Redesigning a nanobody against a Campylobacterales cytochrome c domain

The target was a cytochrome c domain-containing protein from Campylobacterales.

Target sequence: MRTFYATVALTLLTASSMLNAATYKGQKIYIETCKECHGGGQALAASKKQRIWAKMMDNQGEKLAQIHLNSKKADASWPYFNSKTYTKNAKHLEDFLVEYAADSGNVPACN

Starting nanobody, numbered sequentially: QVQLQESGGGLVQAGGSLRLSCAASGNISSINSMGWYRQAPGKERELVASITSSGSTLYADSVKGRFTISRDNAKNTVYLQMNSLKPEDTAVYYCAALLKGYLFLVRGTSEEDLYWGQGTQVTVSS

Folding the sequences together gives this model.
């Protein structure tokens, strides 16, 4: 009984750690660069399906950058989308958005 | 290490059209996007249009609806179709290419990250 419960607890901890590591960096990037304008990242991610986010974030986030750079209302974001920091982080941001997409099966937190 | 060769400039009357071409050669694998800047006498060089290898575009507000950028990846050539030309479009037009690590030619891109052509004069008479 004791050995059986310990094994189950270990597998749950490792699974939880892997999920956090897969999305943590992308969520941090969102909070630092996107949240001021867009609010809660998990709620925003839930507004689109996984395939829509993946297509938007293709080619180092090209479509997302195009949308912002074509919008005068988003001009405060232009230095970010005109940077190597964005292209370096685009995959991490994509992983976060896809993880909490509308069809992911995950329930967004209120943050 | 990258060479950009422009063509197609000239003199045209207001309301007319021109098509600029820019062929890239040399180490073209280092290029991500290409496009056009222009500089009128006494003014700063400004972005006109940008296109990526996948075909995504950006335009300056002053040329939207009148200018069209296109790209032939097989020829490593970009084109600027300029329609409904106005005297304020008079400038030297420079082809530019952006190194990998960036997405678009955008306002304020550092000149250190760009390859430049020599420029071609476009003059629009009233």
């Amino acid at each position: 009984m004791r050995t059986f419960y310990a094994t189950v607890a270990l597998t749950l901890l490792t699974a939880s750690s892997m999920l956090n590591a897969a999305t943590y960096k992308g969520q941090k990037i969102y909070i630092e660069t996107c949240k001021e304008c867009h609010g809660g990242g998990q709620a925003l991610a839930a507004s689109k399906k996984q395939r829509i986010w993946a297509k938007m974030m293709d080619n180092q986030g090209e479509k997302l950058a195009q949308i912002h750079l074509n919008s005068k209302k988003a001009d405060a974001s232009w230095p970010y989308f005109n940077s190597k920091t964005y292209t370096k982080n685009a995959k991490h941001l994509e992983d976060f958005l896809v993880e909490y997409a509308a069809d992911s099966g995950n329930v967004p937190a209120c943050n | 290490q990258v060479q950009l060769q422009e063509s197609g400039g000239g003199l045209v009357q207001a309301g007319g059209s021109l098509r600029l071409s820019c062929a890239a050669s040399g180490n073209i694998s280092s290029i991500n996007s290409m496009g056009w800047y222009r500089q009128a006498p006494g003014k700063e060089r400004e972005l006109v249009a940008s296109i990526t290898s996948s075909g995504s575009t950006l335009y300056a507000d002053s040329v939207k609806g009148r200018f069209t950028i296109s790209r032939d990846n097989a020829k490593n050539t970009v084109y600027l179709q300029m329609n409904s030309l106005k005297p304020e479009d008079t400038a030297v037009y420079y082809c530019a290419a952006l190194l990998k690590g960036y997405l678009f030619l955008v306002r304020g891109t550092s000149e250190e990250d760009l390859y430049w052509g020599q420029g071609t004069q476009v003059t629009v008479s009233s």

All structures were predicted, and whether a substitution strengthened, weakened or maintained binding was decided by computation rather than measurement.

The first mutant combined T52A and S54V in the nanobody's CDR2, where both original residues hydrogen-bonded to the target's E62. It underperformed the starting design in silico and could not be placed reliably on the target. Removing both hydroxyls at once probably left the carboxylate short of partners.

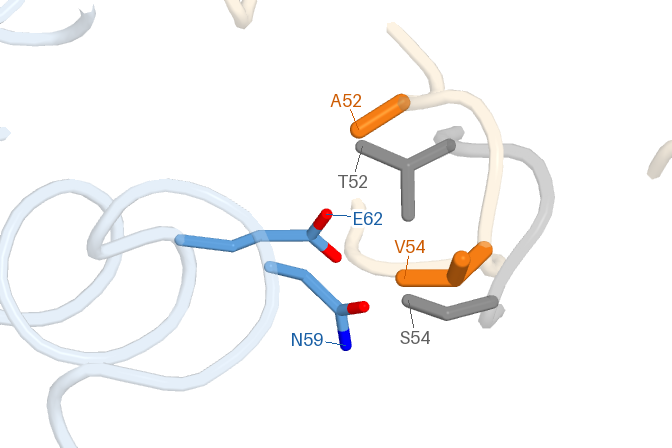
T52A and S54V near target N59 and E62, with old side chains in gray, new ones in orange and target residues in blue. Each close-up shows one of several predicted models, with close polar atoms joined by dashes; the text counts only contacts that most of the models share.

T57D altered a CDR2 residue whose backbone hydrogen-bonded to target Q66. Predicted binding stayed about level, so the starting design remained the parent, the best design so far. Aspartate kept the bond, as suits a contact made through the main chain.

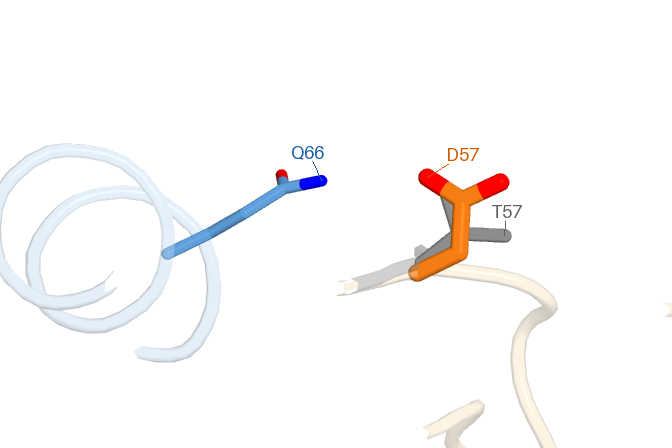
T57D beside target Q66.

In CDR3, G101I replaced a glycine with a backbone hydrogen bond to target T87. This mutant underperformed in silico and had no dependable pose. A bulky, branched side chain may not fit here, or the loop may need a backbone shape that favors glycine.

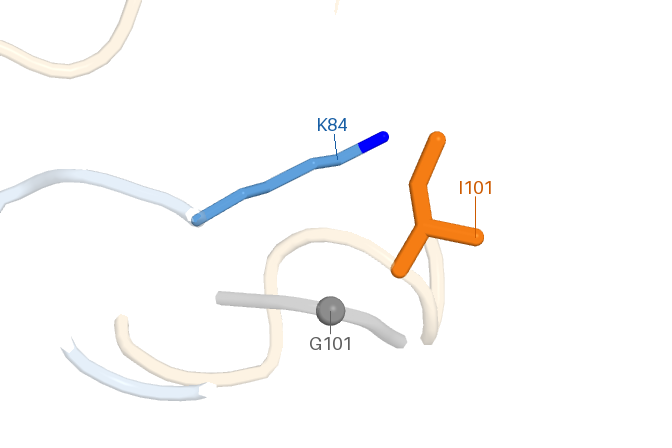
G101I, overlaid on the parent's pose, near target K84.

Next, S54L was paired with CDR3's Y102H. The serine had bonded to target E62, and the tyrosine had rested against K84. The pair roughly matched the parent in silico and was not kept. L54 lay against N59 and E62, while H102 stayed on K84 and hydrogen-bonded to the N82 backbone. The nanobody's D113 also formed a salt bridge with K84, so new contacts may have offset the lost serine bond.

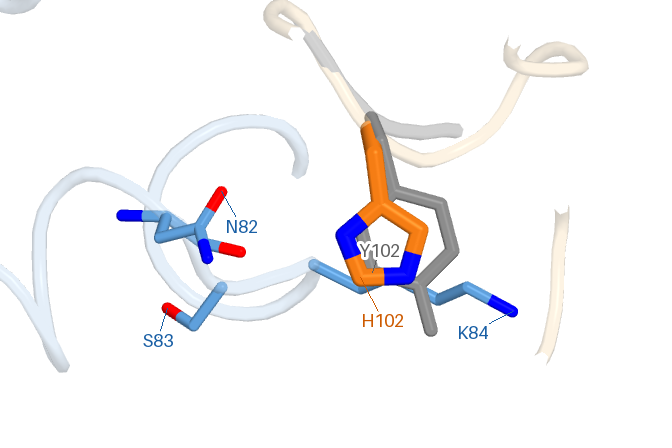
Y102H among target N82, S83 and K84.

S56L and Y59W came together in CDR2. S56 had hydrogen-bonded to target E62, whereas Y59 only grazed N70. The mutant outperformed the parent in silico and took its place. L56 spread across E62, K63 and Q66, and W59 still just brushed N70. Leucine covering the carbon-rich stems of those polar helix residues is a plausible explanation, although neither substitution was tried alone.

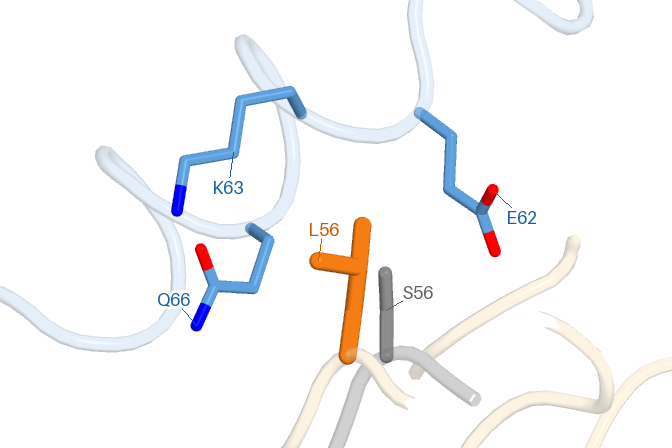
S56L against target E62, K63 and Q66.

L58G in CDR2 and V106I in CDR3 changed residues that leaned on target L69 and N82, respectively. In silico, this mutant underperformed by a wide margin, and its position on the target became uncertain. Glycine would remove a hydrophobic partner for L69 and loosen the backbone, but crowding by the larger isoleucine could also have contributed.

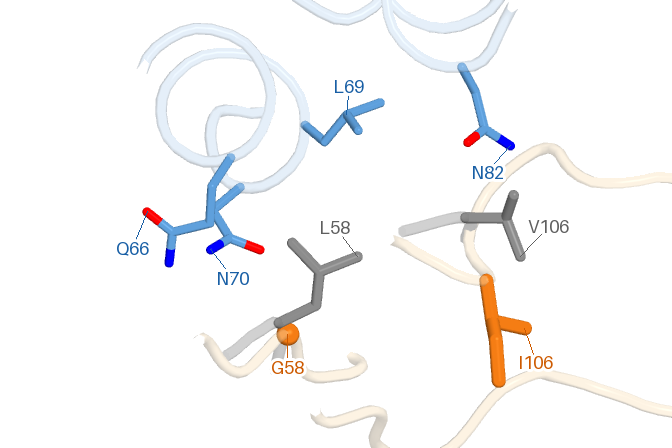
L58G and V106I with target Q66, L69, N70 and N82.

The next mutant carried T57Q and R107M. In this parent, the T57 backbone bonded to target Q66 and N70, while R107 in CDR3 bonded to the L69 backbone and lay against W78. Predicted binding fell. Q57 preserved both backbone bonds, but M107 lost the arginine's contacts and merely skimmed N82. That points tentatively to R107, whose guanidinium group can both donate hydrogen bonds and sit against an aromatic ring.

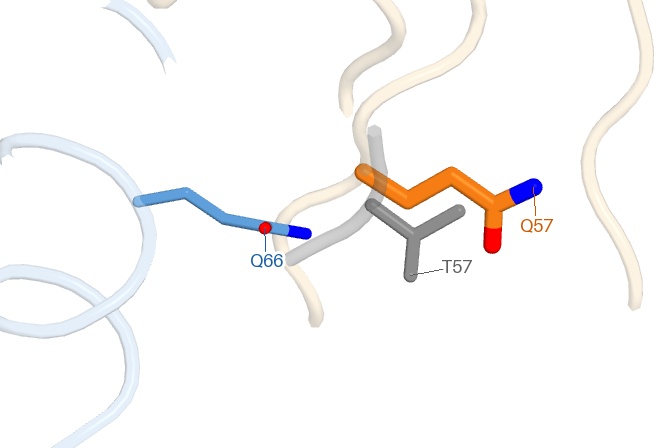
T57Q beside target Q66.

Y102W enlarged a CDR3 ring that sat against target S83 and K84. The mutant performed much like the parent in silico and was set aside. Tryptophan reached N82 as well, but the extra surface apparently added little.

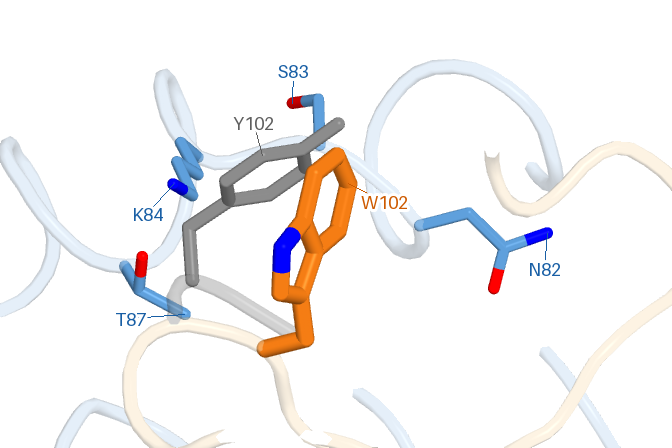
Y102W with target N82, S83, K84 and T87.

L56F put an aromatic ring in place of the leucine covering target E62, K63 and Q66. It underperformed in silico. Phenylalanine touched the same residues, so the contacts alone do not explain the drop; a flat, rigid ring may simply fit the helix less well.

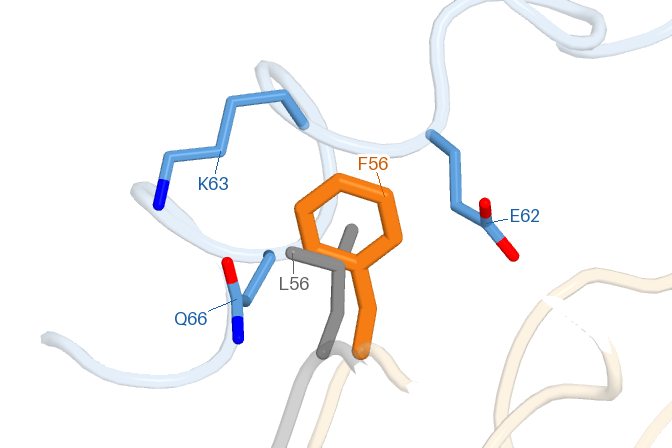
L56F against target E62, K63 and Q66.

T57D returned alongside L58I, changing the residue with backbone bonds to target Q66 and N70 and the leucine touching L69. Together they outperformed the parent in silico, and both were carried forward. I58 contacted Q66, L69 and N70, while D57 kept only the Q66 bond. The nanobody's D61 and K64 gained contacts with target K72 and N70, respectively, and its F104 reached N59, although T52 lost hold of E62. Since T57D had been neutral in the starting design, a better fit from isoleucine seems likely, but L58I was not tested alone.

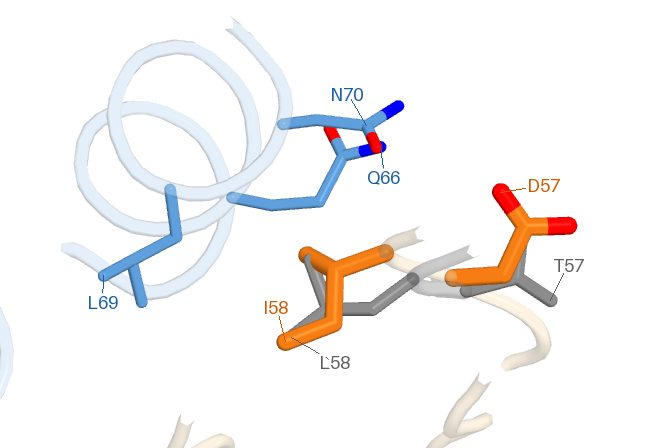
T57D and L58I along target Q66, L69 and N70.

V106P swapped the CDR3 valine next to target N82 for proline. This mutant outperformed in silico and became the parent. P106 still touched N82, while T52 regained its bond to E62 and D57 its backbone bond to N70. A few contacts from the nanobody's Y102 and L103 were lost. Proline restricts the backbone and may have steadied CDR3 in a favorable shape.

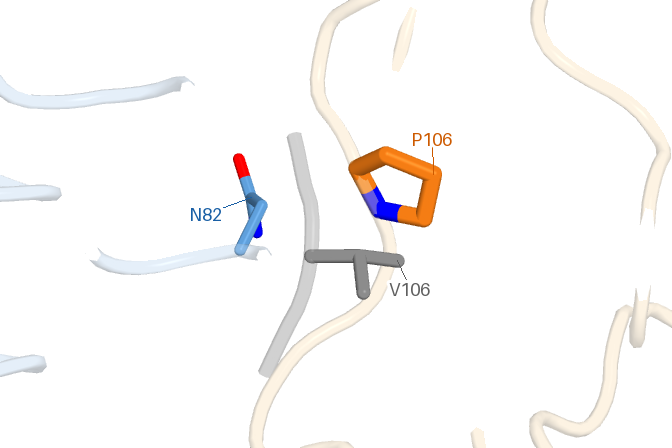
V106P beside target N82.

E111D shortened a CDR3 side chain that had no lasting contact with the target. Predicted binding was essentially unchanged, and the parent stayed. Aspartate retained the charge and likewise made no steady contact.

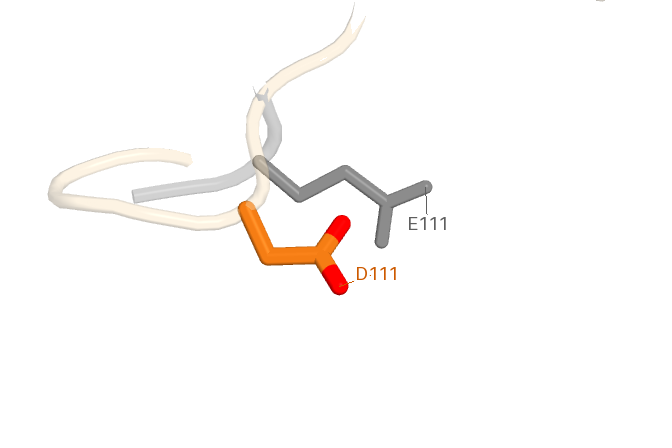
E111D, with no target residue close enough to draw.

L105V trimmed a CDR3 leucine that only brushed target N82. The mutant underperformed in silico. Valine made the same marginal contact, leaving no clear explanation at the interface. Its branching close to the backbone might have disturbed the loop.

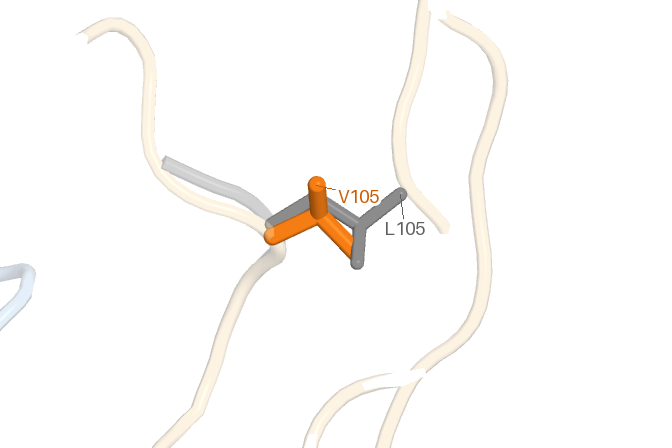
L105V, with no target residue near enough to show.

S53R introduced a long, positive side chain at a CDR2 position lacking steady target contact. It came out about even with the parent in silico and was not adopted. The arginine found no stable partner, despite sitting between two residues that bonded to the acidic E62.

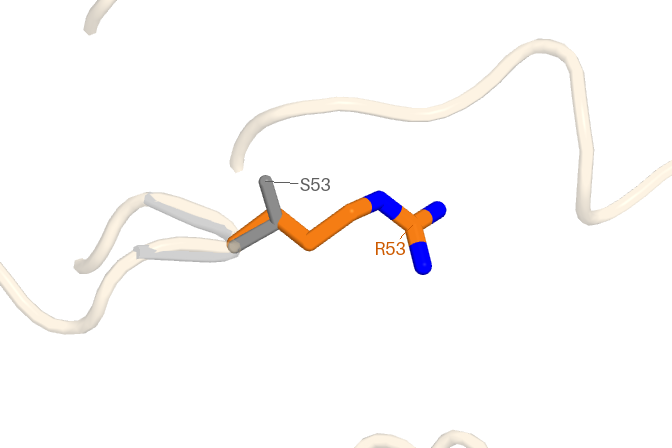
S53R, with no target residue within drawing range.

T52S was then combined with L105V, changing the threonine bonded to target E62 and the leucine at the edge of N82. The pair underperformed in silico. Serine kept the E62 bond, and valine again only grazed N82. Because L105V had done poorly alone, it was the likelier cause.

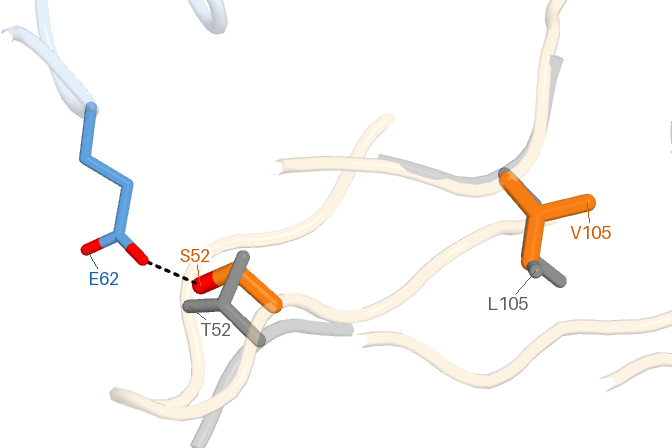
T52S and L105V, with target E62.

Another mutant joined T52S, at the E62 contact, to S33A, at a CDR1 position with no consistent target contact. It tied approximately with the parent in silico, and the parent was retained. S52 still bonded to E62 and A33 gained no partner, suggesting that the hydroxyl at position 52 mattered more than threonine's methyl group.

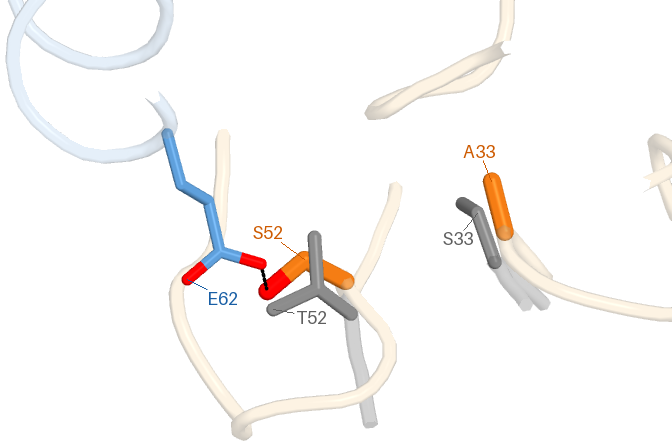
S33A and T52S, with target E62.

S33A was also tried alone, removing a hydroxyl that had no steady partner on the target. Predicted binding again held about level. Alanine stayed out of the interface, which also supported reading T52S as neutral in the previous mutant.

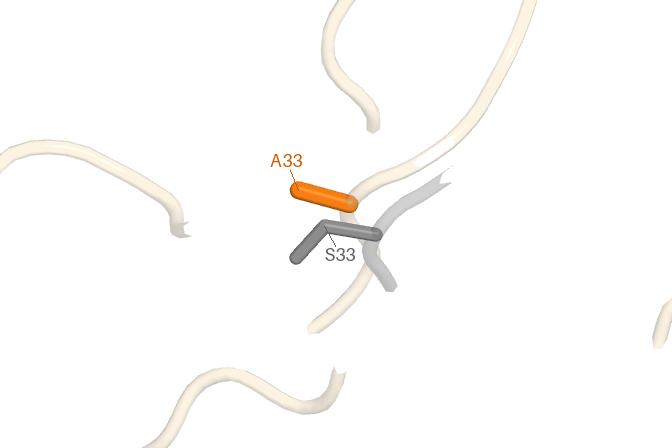
S33A, with no target residue close enough to appear.

The best design overall was the parent established by V106P, carrying S56L, T57D, L58I, Y59W and V106P. It far outperformed the starting nanobody in silico, with a confidently predicted interface.

Final sequence: QVQLQESGGGLVQAGGSLRLSCAASGNISSINSMGWYRQAPGKERELVASITSSGLDIWADSVKGRFTISRDNAKNTVYLQMNSLKPEDTAVYYCAALLKGYLFLPRGTSEEDLYWGQGTQVTVSS

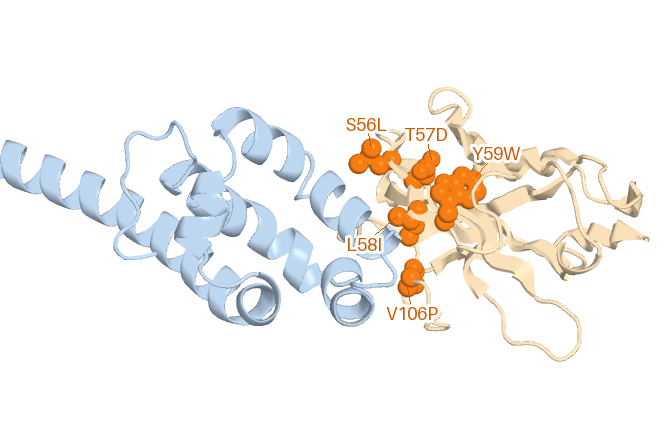
The final complex, with the target in pale blue, the nanobody in pale orange and side chains that differ from the start as orange spheres.

For this target, the predictions favor a CDR2 that follows the helix from E62 to N70. A small hydroxyl side chain at nanobody position 52, supported by S54, suits target E62. Leucine at 56 and isoleucine at 58 cover the helix surface, including Q66 and L69. Positions 57 and 59 bond through their backbones, so their side-chain requirements are less clear.

In CDR3, the predictions favor glycine at 101 for the backbone bond to target T87, an aromatic residue at 102 beside K84, leucine at 105 and proline at 106. Arginine at 107 appears worth keeping for W78 and the L69 backbone. L103 lies against target Y86 and T87, and F104 spans E62, A65, Q66 and L69, though neither was varied. The substitutions tried at 33, 53 and 111 made little difference.

The modelled results argue against isoleucine at 101, phenylalanine at 56 and valine at 105. They also caution against removing both hydroxyls at 52 and 54, reducing 58 to glycine or replacing R107, although those warnings come from double mutants.